The binder, a nanobody, covered a threonine-rich surface of strands, loops and a little helix on a DUF4183 domain-containing protein from Bacillota. All structures and outcomes here were computed, so every effect on binding is a prediction.

Target: MAIVKQFMGAERFIATIGDGTGTGATFTIPATAFTDDTGAAATAFPTAPAYYNLYLNGVLQTADTSTLTTTEVTIPDGDTLNPGVPVIIECVVN

Starting nanobody: QVQLVESGGGLVQAGGSLRLSCAASGRTISDFTVGWFRQAPGKERDIVAAINDNGDHTYYADSVKGRFTISRDNAKNTVYLQMNSLKPEDTAVYYCNAELPSKGNGPYYDSWGQGTQVTVSS

The predicted pose of the binder on its target:
Amino acid sequence: MAIVKQFMGAERFIATIGDGTGTGATFTIPATAFTDDTGAAATAFPTAPAYYNLYLNGVLQTADTSTLTTTEVTIPDGDTLNPGVPVIIECVVN
Amino acid sequence: QVQLVESGGGLVQAGGSLRLSCAASGRTISDFTVGWFRQAPGKERDIVAAINDNGDHTYYADSVKGRFTISRDNAKNTVYLQMNSLKPEDTAVYYCNAELPSKGNGPYYDSWGQGTQVTVSS
């Protein structure tokens, strides 16, 4: 068995709470509202990442506070936060 | 568990149109975010379009925006990709992917179809 170092990369996306829509359990921010690591608008989040981290106002959130698909992040009750709060999604991919 | 079957591929002249179908069985497609991906020989599998579970958010790659339209028909348990103004560079195997919303620590569940060939001749 050959040992091969696994490639792990991170893709980061930034938006604000004000970019989201909905209220309560349906508060979502579409992937297209985020800016990616190249400074361009994102089209989608990666499929099936190894994991992702959500930061709200620079504070890492536990996994139970959000869900993700390729099209959007859902943050229950995110609509109660100040619209200027930065939202960072970090997808770890291989 | 959901099974996906793509259909509607084929040979078409540049400027023509095709409609791809992704028919689901085993579970209702209404639970899933569905994406269309494509892979040309020797290239990575790239996202083309996606539609969320209730249909109110759609996403398109820049290379297909304005030419392709993704839609869902939950009553028929099917997602479509309408491809207009086709170009030779659209030639690829097209795959559909169905995914559920997942938490940051997983698990991540998705299902892929077997793919359908689209060939656009110049």

Numbering is sequential along each chain, and all mutations are in the binder.

## Trial 1

Y59→E + S102→T altered CDR2 and CDR3. Y59 had touched target P30, A31, T32 and T71, and S102 had formed a backbone hydrogen bond with target L68. The variant ranked far below the start. It had no reliable pose, leaving the cause unresolved.

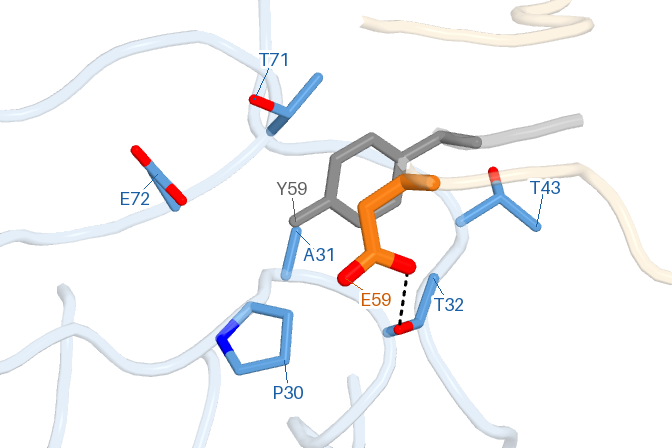
Y59→E near target P30, T32 and T71, with the old side chain gray, the new one orange and target residues blue. The close-ups each come from a single predicted structure, whose polar contacts are dashed; a bond that most other predictions lack is treated as absent in the text.

## Trial 2

In S102→V + Y108→S, the serine bonded to target L68 was replaced along with a CDR3 tyrosine lying against target A48, P49 and Y51. This pair also scored far below the start and could not be placed confidently. Threonine and valine both branch at the β-carbon, which may suit position 102 poorly, though neither was tested alone.

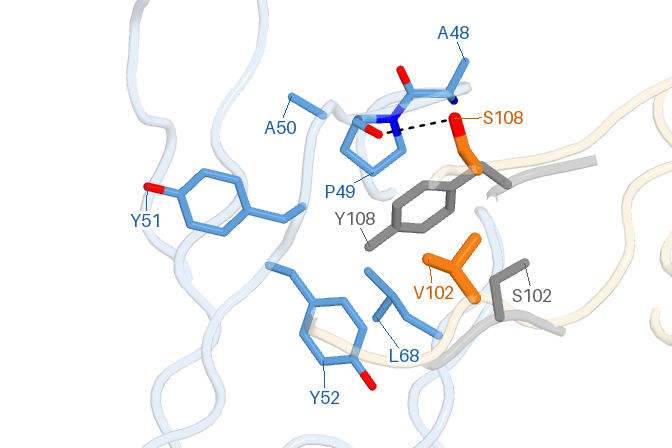
S102→V + Y108→S near target P49, Y51 and L68.

## Trial 3

N52→R replaced a CDR2 asparagine hydrogen-bonded to target E72. The design ranked far lower, with no dependable pose. Although its charge complements glutamate, arginine may have been too long for this spot.

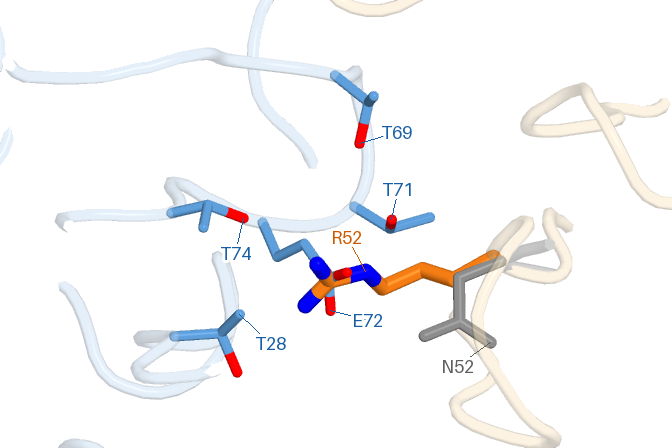
N52→R, overlaid on the earlier pose, near target T71 and E72.

## Trial 4

H57→R + Y59→T changed two CDR2 residues: the histidine hydrogen-bonded to target E72 and the tyrosine covering target P30 to T32 and T71. The variant scored far above the start and became the best design so far. R57 formed a salt bridge with E72, hydrogen-bonded to target T21 and T28, and touched P30, while T59 bonded to the backbone of target T43. Charge pairing plausibly helped, but the mutations were not separated.

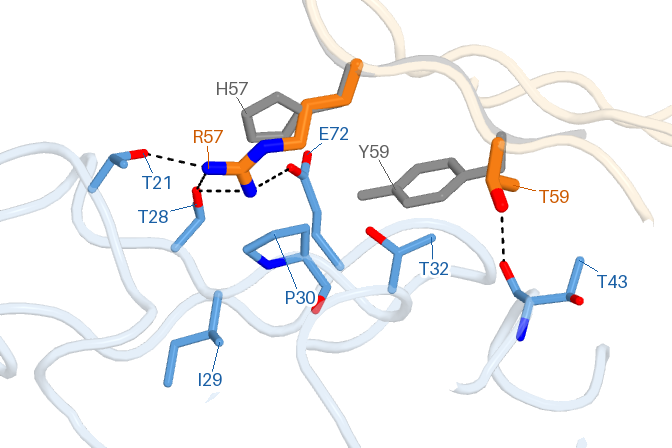
H57→R + Y59→T near target T21, T28, T43 and E72.

## Trial 5

G104→D added a side chain to a CDR3 glycine whose backbone paired with that of target Y52. It ranked far below the best design so far. D104 lost that bond and only grazed target A63, while binder K103 left target A63 and D64, and binder T59 left target T43. The loop probably depended on glycine's small size or backbone freedom.

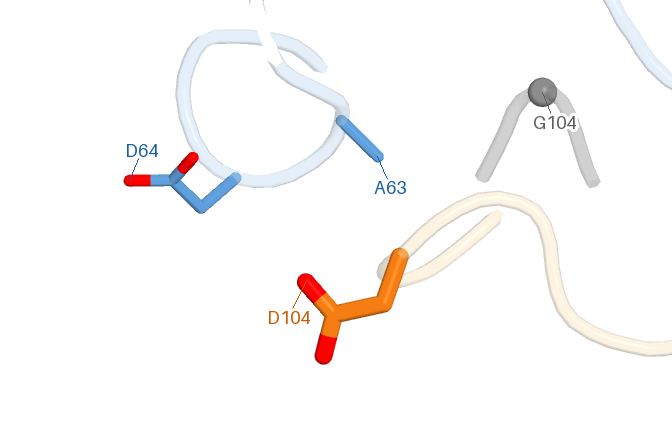
G104→D near target A63 and D64, with the old binder overlaid on the new pose.

## Trial 6

N105→T + Y108→W replaced CDR3 residues touching target A63 and the target's A48, P49, Y51 and Y52, respectively. The pair scored lower. Both kept those contacts, and W108 added a hydrogen bond to the P49 backbone, but binder N52 and T59 lost their contacts with target E72 and T43. The larger ring may have shifted the binder.

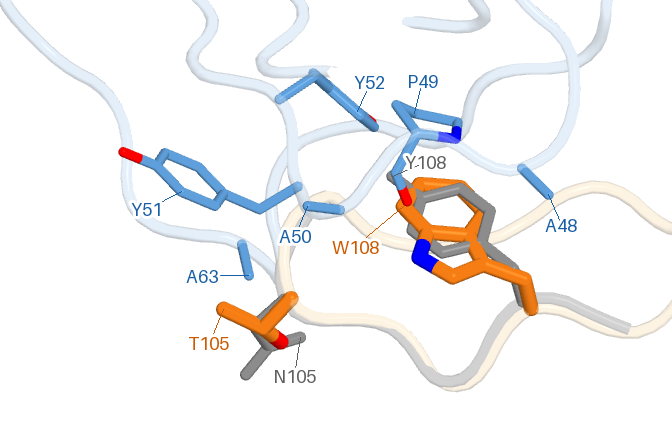
N105→T + Y108→W near target P49, Y51 and A63.

## Trial 7

D110→K reversed a CDR3 charge that only brushed target T47 and A48. The variant fell far below the best design so far and lacked a reliable pose. Such faint contacts do not explain the loss; the aspartate may have supported the loop's shape.

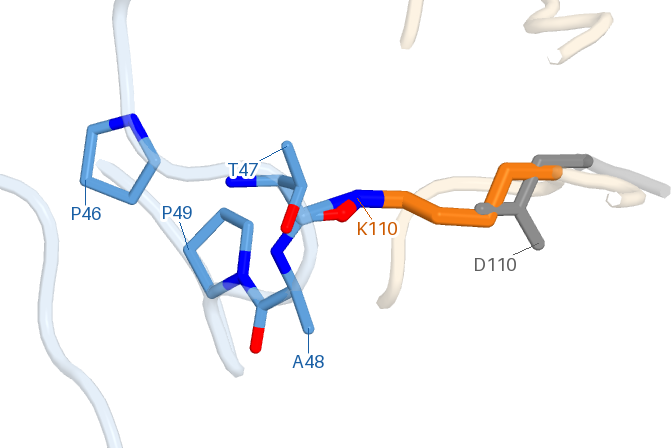
D110→K near target T47 and A48.

## Trial 8

T33→Y + S102→M enlarged a CDR1 residue resting on target T69 and the serine bonded to target L68. The design ranked higher, and both mutations were carried forward. Y33 kept T69 and hydrogen-bonded to target E72, while M102 retained the backbone bond and nestled against target P49, Y52 and L68. Binder N52 lost its bond to E72, binder R57 lost its bond to target T21, and binder D53 no longer sat near the like-charged E72. Added nonpolar packing and reduced repulsion may both have contributed.

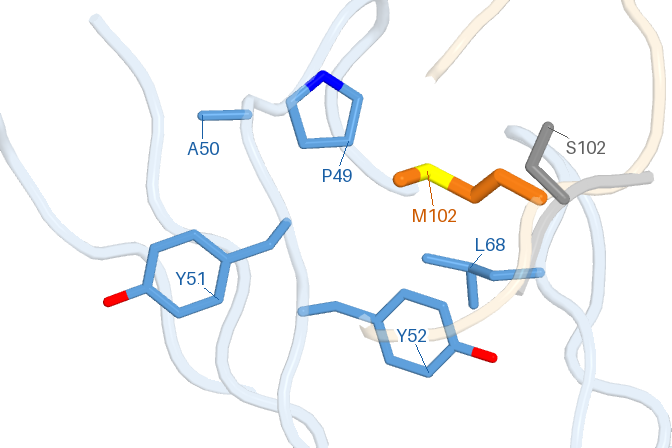
S102→M near target P49, Y52 and L68.

## Trial 9

E99→T + L100→I changed adjacent CDR3 residues. E99 had touched target T69 and hydrogen-bonded to both the backbone and side chain of target T70, whereas L100 only skimmed target L68. The result scored far lower. I100 remained marginal and T99 made no lasting contact, although binder A50 now met target T71. Threonine was probably too short to reach T70.

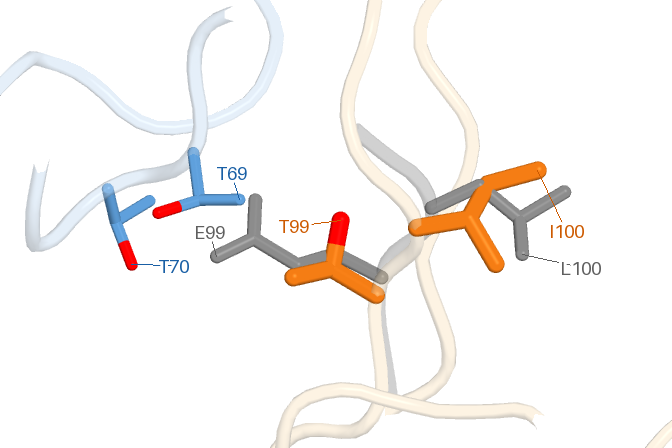
E99→T + L100→I near target T69 and T70.

## Trial 10

Y33→A + Y108→R removed the rings contacting target T69 and E72 and target T47 to P49, respectively. The variant ranked far lower and had no trustworthy pose. Losing the Y33 hydrogen bond or placing a charge on an uncharged patch could have been responsible.

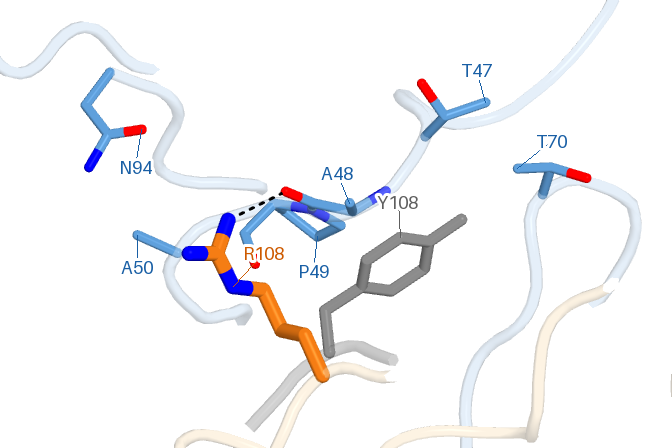
Y108→R near target T47, A48 and P49.

## Trial 11

E99→Y + M102→L replaced the glutamate bonded to target T70 and the methionine against target P49, Y52 and L68. This design scored far below the best design so far, with its pose uncertain. Tyrosine may not reproduce a carboxylate's bonding, and leucine may fit less readily than flexible methionine.

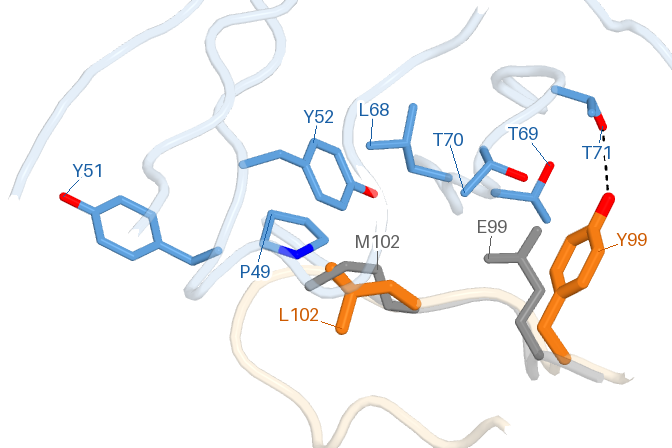
E99→Y + M102→L near target Y52, L68 and T70.

## Trial 12

N52→L + T59→Q altered CDR2 residues that by now had only faint contact with target E72 and T71, respectively. The pair ranked lower. L52 touched T71 and Q59 bonded to its backbone, but binder R57 no longer packed against E72. The larger side chains may have disturbed the arginine's fit.

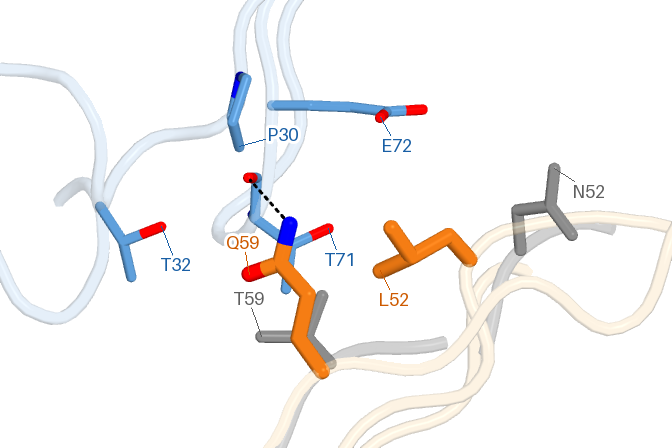
N52→L + T59→Q near target T71 and E72.

## Trial 13

P101→E + G104→M changed a CDR3 proline lying on target T67 and T69 and the glycine paired with target Y52. The variant scored lower. Yet E101 added a hydrogen bond to T67, and M104 kept the backbone bond while touching target Y52 to L54 and Q61 to A63. The contacts do not account for the decline, which may reflect the loss of proline and glycine as loop-shaping residues.

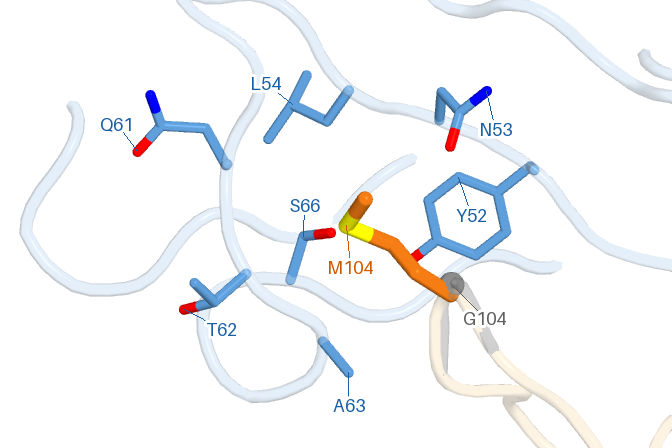
G104→M near target Y52, L54, Q61 and A63.

## Trial 14

G104→V + N105→S replaced that same glycine and its neighbor, which rested on target A63. The design ranked far lower. V104 kept the bond to target Y52 and touched A63, but S105 scarcely reached A63. Strain from a branched residue at 104, or weaker packing at 105, may explain it.

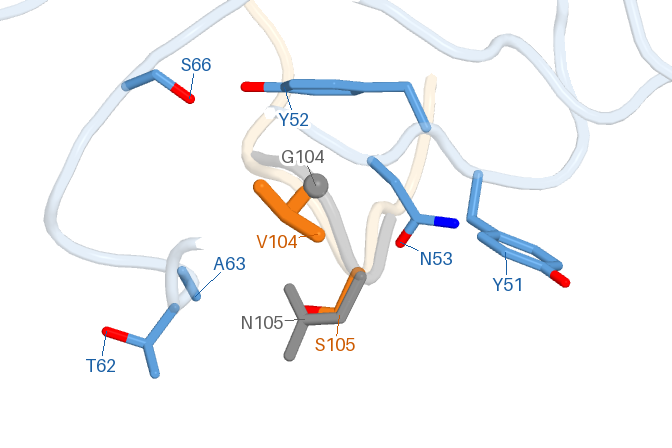
G104→V + N105→S near target Y52 and A63.

## Trial 15

Y108→A removed the ring lying against target T47, A48 and P49. The variant scored above the best design so far and took its place. A108 touched only A48, so the ring was dispensable here, and its removal may have let CDR3 settle more comfortably.

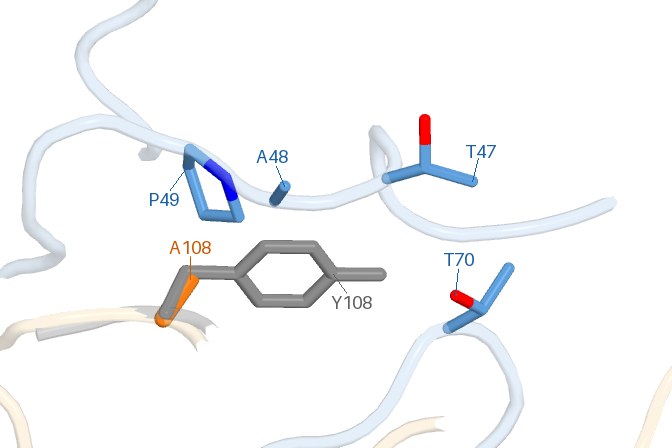
Y108→A near target T47, A48 and P49.

## Trial 16

Y33→L + R57→K replaced the tyrosine hydrogen-bonded to target E72 and the arginine salt-bridged to it. The pair ranked lower. K57 preserved the salt bridge, but L33 touched only target T69, and binder M102 lost a hydrogen bond to the target Y52 backbone. The missing tyrosine hydroxyl was a plausible cause, although lysine may have contributed.

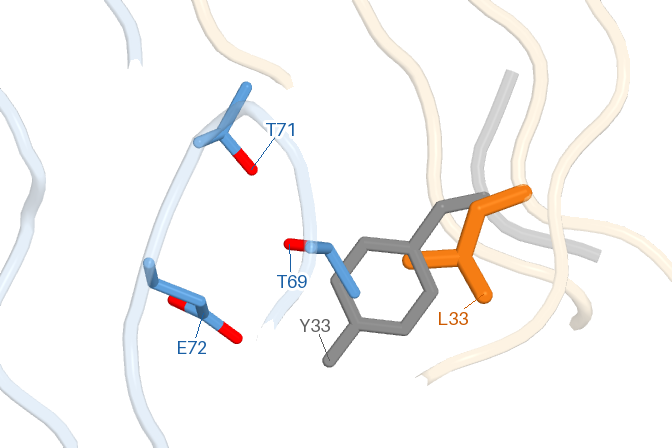
Y33→L near target T69 and E72.

## Trial 17

E99→G + G104→D changed the residues bonded to target T70 and Y52. The variant scored far lower, and no convincing pose emerged. Glycine could not supply the carboxylate's bonds, and G104→D had already been costly alone.

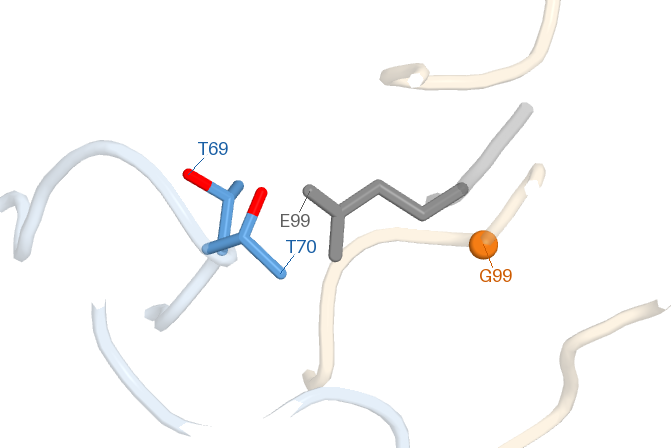
E99→G near target T69 and T70.

## The resulting design

The best design overall, from trial 15, carried T33→Y + H57→R + Y59→T + S102→M + Y108→A. It ranked far above the start, and its interface was predicted with confidence.

Final nanobody: QVQLVESGGGLVQAGGSLRLSCAASGRTISDFYVGWFRQAPGKERDIVAAINDNGDRTTYADSVKGRFTISRDNAKNTVYLQMNSLKPEDTAVYYCNAELPMKGNGPAYDSWGQGTQVTVSS

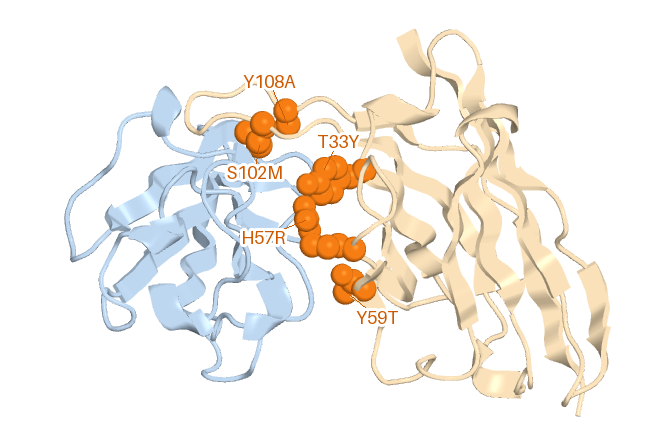
The final complex, with the target pale blue, the binder pale orange and side chains differing from the start shown as orange spheres.

The predictions favored a binder that meets target E72 with a tyrosine hydroxyl at 33 and an arginine at 57, and target T70 with a glutamate at 99. In CDR3, they favored proline at 101 over target T67 and T69, methionine at 102 against target P49, Y52 and L68, and backbone pairing with L68 and Y52, the latter through glycine at 104. Alanine sufficed at 108, while binder N105 rested on target A63 and framework residues F37, I47 and W112 covered target T47 and A44.

The predictions disfavored arginine at 52, lysine at 110 and aspartate at 104, each tested alone. More tentatively, because the evidence came from paired mutations, they argued against other side chains at 104, replacing E99, β-branching at 102 and bulk at 108. Extra contacts repeatedly failed to improve predicted binding, particularly when existing bonds or loop-shaping residues were given up for them.